Student: The target is a RelE/ParE family toxin from a type II toxin-antitoxin system: MRVFKTKWFTKAAKSHAIKDSELCQAIEAVTQGKADDLGGGVYKKRLNQNRDRAIILAKGGVNWFYTFLYAKQDMANIDDRELAGFRELAKHYANLADEKITALIKRKELVEICHDCKK

The starting binder is a nanobody: EVQLVESGGGLVQPGRSLTLSCAASGFRVEAYLLTWYRQAPGKQRELVAFILSELIKYADSVKGRFTISRDNAKNSIYLQMNSLRPEDTALYYCAALNLLPVRGRKSRYYWGQGTQVTVSS

A model of the two together, with the target as the first chain:
Amino acid sequence: MRVFKTKWFTKAAKSHAIKDSELCQAIEAVTQGKADDLGGGVYKKRLNQNRDRAIILAKGGVNWFYTFLYAKQDMANIDDRELAGFRELAKHYANLADEKITALIKRKELVEICHDCKK
Amino acid sequence: EVQLVESGGGLVQPGRSLTLSCAASGFRVEAYLLTWYRQAPGKQRELVAFILSELIKYADSVKGRFTISRDNAKNSIYLQMNSLRPEDTALYYCAALNLLPVRGRKSRYYWGQGTQVTVSS
């Protein structure tokens, strides 16, 4: 199981002071069913003492992508149009070949985290 | 003030091409998830294509015929539509979703009024 942040999520997480250790613990909780399953490979997870929400994209539980972070106070919930967009992103990320993932990391479009996650 | 303005729609014969444009103001297009949607009368709105940074996705029904692109200098996105079919007839919208945190209660999602595409002989 591999875990990634997009460059947009990386920037947002820094501004919200969310450390990679919390993101890694959150993925373990998501695999145990401790997240809102929005369907189509899209999950919503509460972070930062319930002040923030992360949108996590996964298909088949192999590759996990943190894509969007928002404060609870700034957004009540994602709407149907936003959710449809995230489901399309999930399909795209699920179909990425390993060589494309490697290229995205080299370009800093993705950052891999949780290297010790899942032995 | 944030605005998205679609243009380039019209009446065309099957098999012909059109290019739709979406001009944005009030934000920079390169930092957003940018989407073309369409809605035919009596049908649900459907995603046609999106672009996010280097990521591009098409609906299966338009793959190979439509091309989305972004011009950061003109702050615009485009939809090149080739080999048009009557079932492509719809009102086409562009939409923009901000994927960065926004301070305050600024809207994160914007859409235009749409441009009509009609494919008929």

Where do they meet?

Tutor: Numbering each chain sequentially, the binder's CDR2 and CDR3 loops cover a mostly helical target surface, with hydrophobic Trp8, Phe86 and Leu89 alongside charged Arg81, Glu82, Glu88 and Arg107. Every structure and binding effect here is computed, not measured.

Student: Binder Lys57 grazes target Glu88 and Lys91. How does K57N change affinity?

Tutor: It is predicted to raise it, so this candidate becomes the baseline. Asn57 only brushes target His92, while binder Tyr109 gains contact with target Glu82. Removing a positive charge near target Lys91 may help.

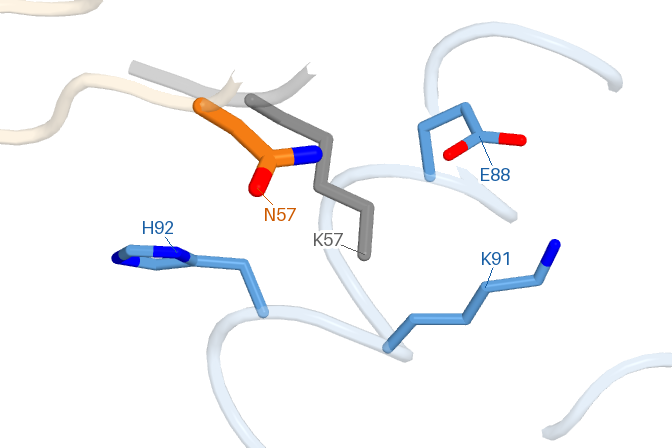
K57N beside target Glu88, Lys91 and His92, with the old side chain gray, the new one orange and target residues blue. Only one of the repeated predictions is pictured each time, with dashes for its possible hydrogen bonds; a bond that most other predictions lack is treated as absent in the text.

Student: What's the binding outcome of R28T/G104S/S107T? Of these, only Gly104 reaches the target, skimming Asp74.

Tutor: A predicted improvement, and all three carry forward. The contacts hardly change, so they don't explain it.

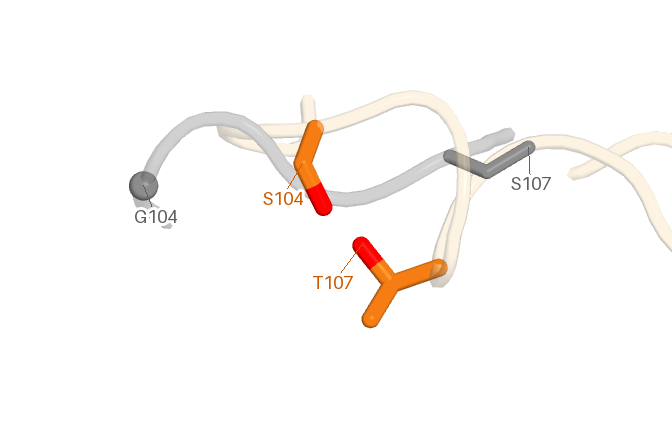
G104S/S107T, with the old binder overlaid on the new pose and no target residue close enough to draw.

Student: Binder Ser53 hydrogen-bonds to target Glu109, Arg105 forms salt bridges with target Asp79 and Glu82, and Tyr109 lies against target Arg81 and Glu82. How would you describe the impact of S53G/R105F/Y109E?

Tutor: Strongly negative, the prediction says. No reliable pose emerges. Removing a cation and adding an anion near target acids may be responsible.

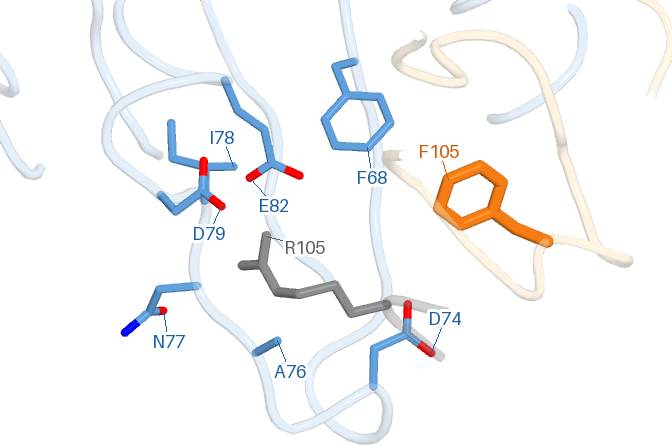
R105F overlaid on the earlier pose, near target Asn77, Asp79 and Glu82.

Student: Binder Leu99 nestles against target Trp8, Phe68 and Phe86. What does L99Q do to affinity?

Tutor: Predicted affinity falls sharply. Gln99 keeps the first two contacts but loses Phe86. A polar amide probably suits this aromatic patch poorly.

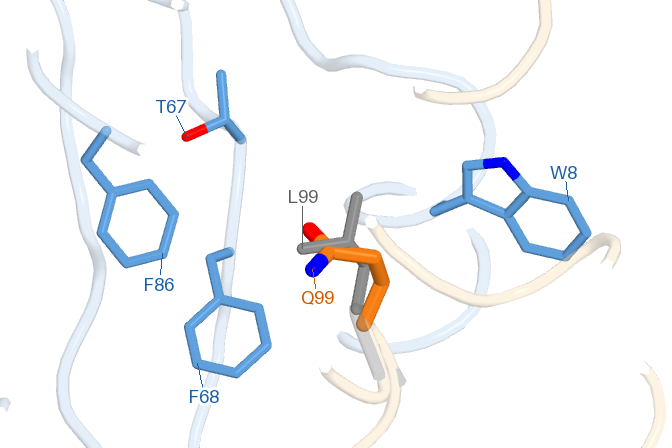
L99Q among target Trp8, Phe68 and Phe86.

Student: What comes of I56N/R103K/R108Y? Ile56 and Arg103 graze target His92 and Asp74, respectively; Arg108 touches target Phe68 and pairs with Glu82.

Tutor: A large reduction in modelled binding. Tyr108 touches both partners but cannot form the salt bridge, which may outweigh Asn56's new hydrogen bond to target Lys100.

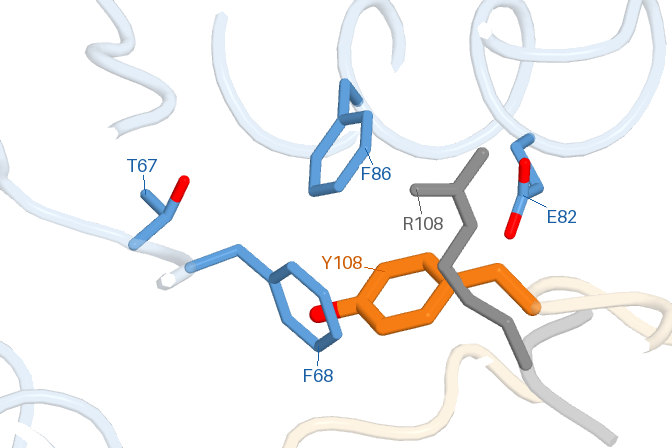
R108Y near target Phe68 and Glu82, with the old binder overlaid on the new pose.

Student: Binder Phe50 contacts target Glu88, Leu89 and His92, Pro101 meets target Ala12 and His16, and Arg105 holds its salt bridges. What impact does F50H/P101N/R105W have?

Tutor: Very negative, by prediction. His50 loses target Leu89, and neither Asn101 nor Trp105 makes lasting contact. Any of these losses could matter.

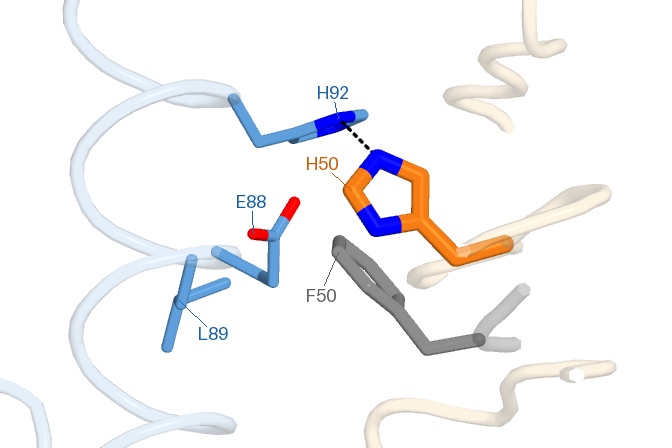
F50H beside target Glu88, Leu89 and His92.

Student: How does L100S/V102L/R105L affect affinity? Besides Arg105, it replaces Leu100, against target Trp8 and Lys11, and Val102, skimming target Asp74.

Tutor: It is expected to lower it greatly. Ser100 merely brushes target Phe68 and Leu105 has no stable partner, suggesting a cost in both packing and charge pairing.

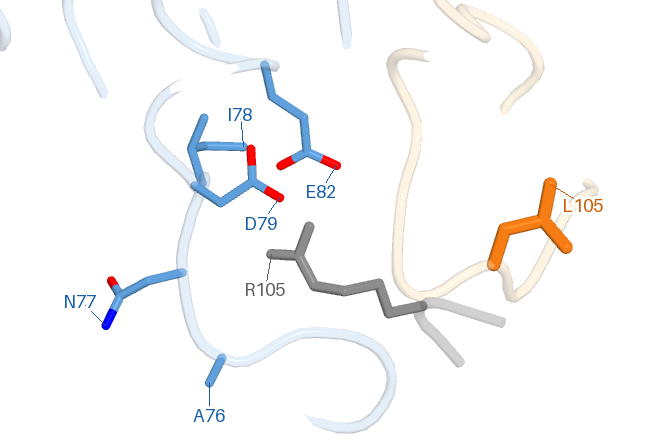
R105L near target Asn77, Asp79 and Glu82.

Student: Binder Glu54 pairs with target Arg107 but sits near Glu109, Leu99 occupies the aromatic patch, and Val102 is peripheral. What's the outcome of E54D/L99F/V102Y?

Tutor: A steep predicted reduction. Asp54 keeps the salt bridge, Phe99 trades target Phe68 for Leu89, and Tyr102 finds no partner. Shape may matter at position 99, though that mutation isn't isolated.

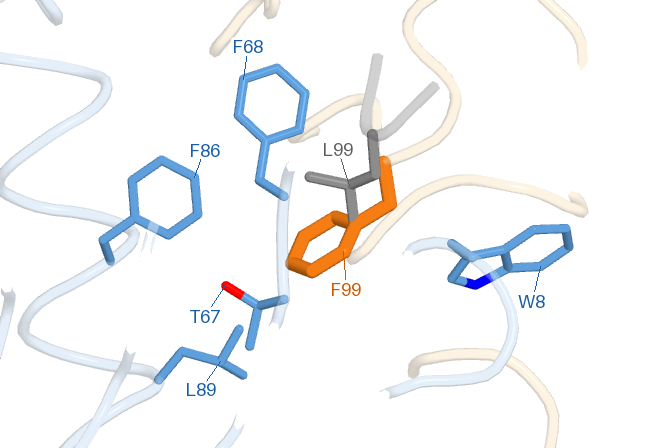
L99F among target Trp8, Phe68, Phe86 and Leu89.

Student: How would you rate A31D/Y32A/Y109P? Ala31 grazes target Trp8, Tyr32 has no lasting contact, and Tyr109 rests on target Arg81 and Glu82.

Tutor: Positive for predicted binding, making this the baseline. Asp31 packs against and hydrogen-bonds to target Trp8, Pro109 keeps tyrosine's partners, and binder Arg108 gains a salt bridge to target Asp79. Those polar contacts may share the credit.

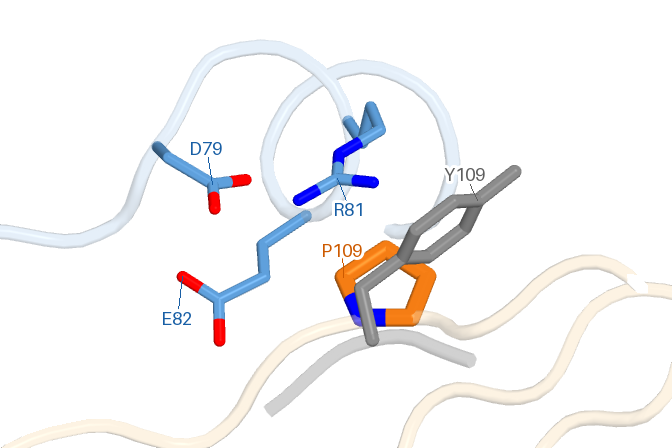
Y109P near target Asp79, Arg81 and Glu82, with the old binder overlaid on the new pose.

Student: Binder Phe50 still covers target Glu88, Leu89 and His92, Leu100 touches target Trp8, and Val102 skims target Asp74. How does F50S/L100Y/V102K change affinity?

Tutor: Predicted affinity is about unchanged, so the baseline stays. Ser50 hydrogen-bonds to target Glu88 and His92, and Tyr100 contacts target Trp8 and Lys11, perhaps offsetting lost packing on target Phe86 and Ala12.

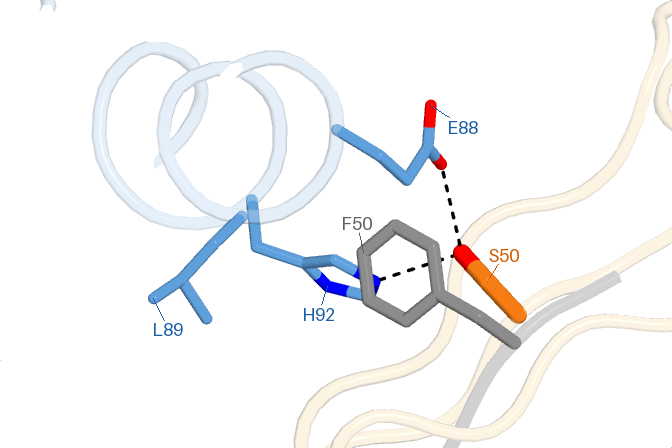
F50S beside target Glu88, Leu89 and His92.

Student: What results from L99N/S104Q/R108S? Leu99 touches target Trp8 and Phe86, Ser104 brushes target Asp74, and Arg108 bonds with target Asp79 and Glu82.

Tutor: A large reduction in computed binding, without a trustworthy pose. Asn99 plausibly repeats glutamine's polarity problem, compounded by losing the arginine.

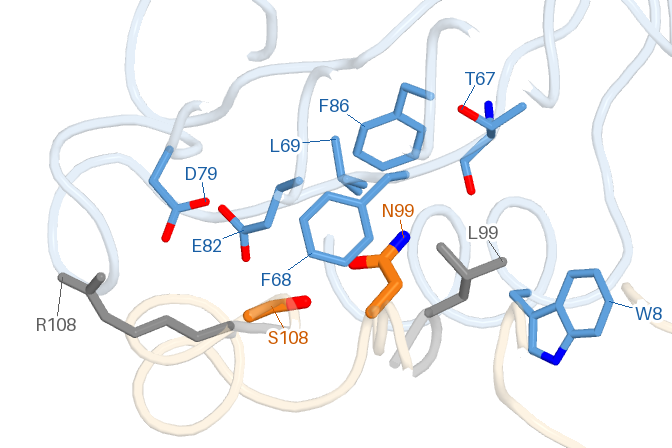
L99N/R108S overlaid on the earlier pose, near target Trp8, Asp79, Glu82 and Phe86.

Student: Binder Asn57 grazes target His92, Pro101 meets target Ala12, and Arg108 engages those acids. What's the impact of N57S/P101Y/R108E?

Tutor: Negative, as modelled. Tyr101 gains target Phe68, Tyr70 and a hydrogen bond to Asp74, but Glu108 only skims target Arg81. Charge reversal probably costs more than tyrosine recovers.

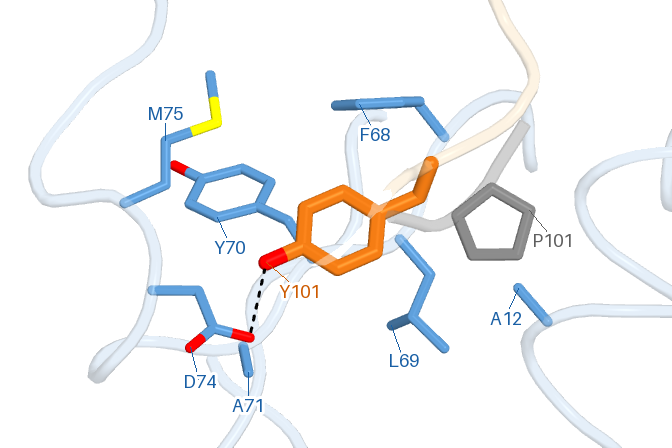
P101Y near target Ala12, Phe68, Tyr70 and Asp74.

Student: How does S53P/I56F/L99K alter affinity? Ser53 hydrogen-bonds to target Lys7 and Glu109, Ile56 brushes target His92, and Leu99 sits on the aromatic patch.

Tutor: Expected affinity drops steeply. The pose shifts, Pro53 loses those bonds, and Phe56 and Lys99 make no stable contact. The patch likely disfavors a charge.

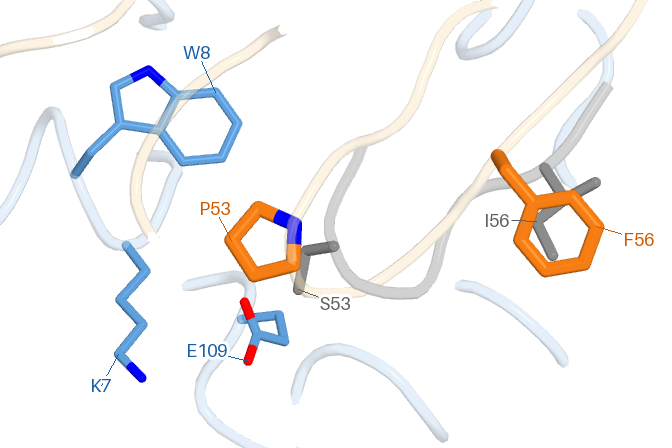
S53P/I56F with target Lys7, Trp8 and Glu109.

Student: Binder Asn57 skims target His92, Arg105 now only grazes target Asp74, and Lys106 has no regular partner. What's the outcome of N57G/R105L/K106E?

Tutor: A major predicted reduction. Leu105 meets target Gln73, while the other two sit free. The contacts explain little, though CDR3 loses positive charge near an acidic surface.

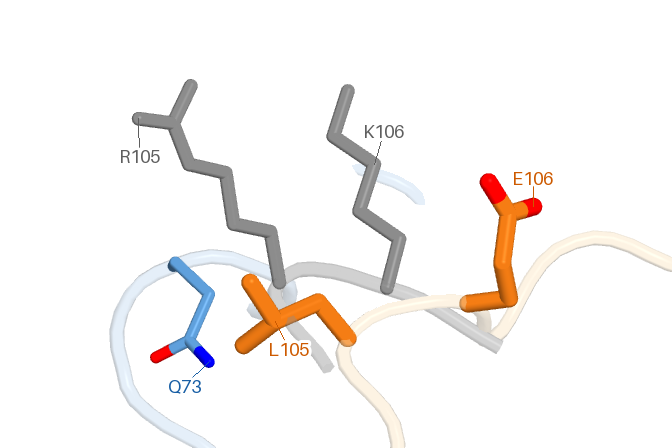
R105L/K106E with target Gln73, the old binder overlaid on the new pose.

Student: How would you describe S53D/E54L/N57D? Ser53 bonds to target Lys7 and Glu109, Glu54 pairs with target Arg107, and Asn57 brushes target His92.

Tutor: Negative for modelled binding. Asp53 gains a salt bridge to target Lys7 but lies near like-charged Glu109, while Leu54 cannot pair with target Arg107. That seems a poor trade.

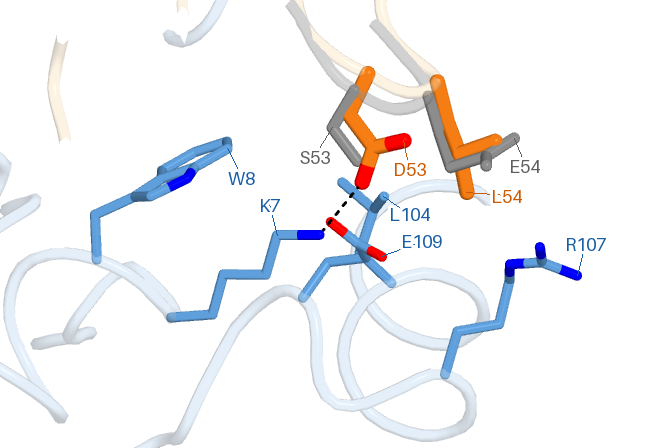
S53D/E54L near target Lys7, Arg107 and Glu109.

Student: Binder Ile56 grazes target His92, Leu97 lies against target Glu82, Gly85 and Phe86, and Pro101 touches target Ala12. How does I56Q/L97R/P101F change affinity?

Tutor: It is predicted to lower it substantially, with no convincing pose. Arginine may fit badly against the target helix, though the other mutations could contribute.

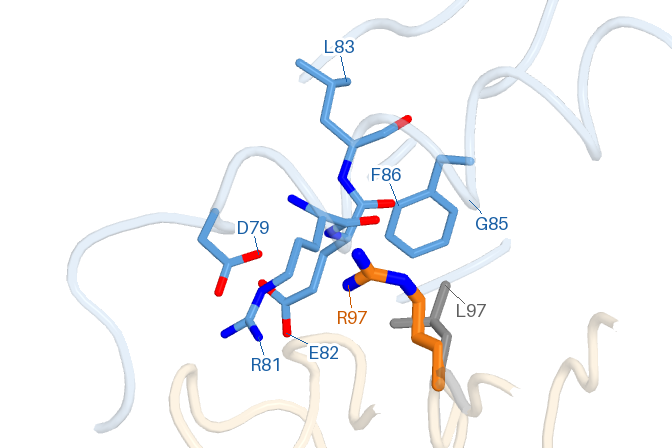
L97R overlaid on the earlier pose, near target Glu82, Gly85 and Phe86.

Student: Which candidate is best overall?

Tutor: The one carrying R28T/A31D/Y32A/K57N/G104S/S107T/Y109P. It is predicted to bind far better than the start, with moderate confidence in its interface: EVQLVESGGGLVQPGRSLTLSCAASGFTVEDALLTWYRQAPGKQRELVAFILSELINYADSVKGRFTISRDNAKNSIYLQMNSLRPEDTALYYCAALNLLPVRSRKTRPYWGQGTQVTVSS

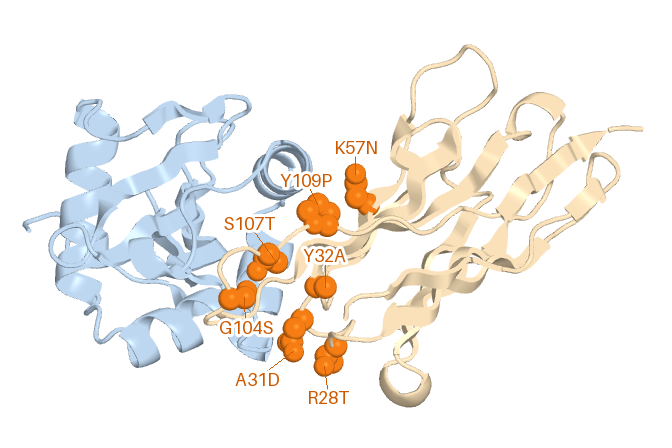
The final complex, target pale blue and binder pale orange, with mutated side chains as orange spheres.

Student: What does this target want from a binder?

Tutor: The predictions favor a hydrophobic center: binder Leu33, Leu52, Leu55, Leu97, Leu99 and Leu100 across target Trp8 and the helix bearing Phe86, Leu89 and Tyr93. Leucine at 99 has the clearest support, while Ser50 and Tyr100 appear tolerated in combination.

Around that center they favor matched polar groups: Asp31 for target Trp8, Ser53 for target Lys7 and Glu109, an acid at 54 for target Arg107, and Arg108 for target Asp79 and Glu82. Asparagine is preferred over lysine at binder position 57.

They argue against polar side chains at 99 and, more tentatively because those mutations come in groups, against arginine at 97 or stripping positive charge from binder positions 105 and 108.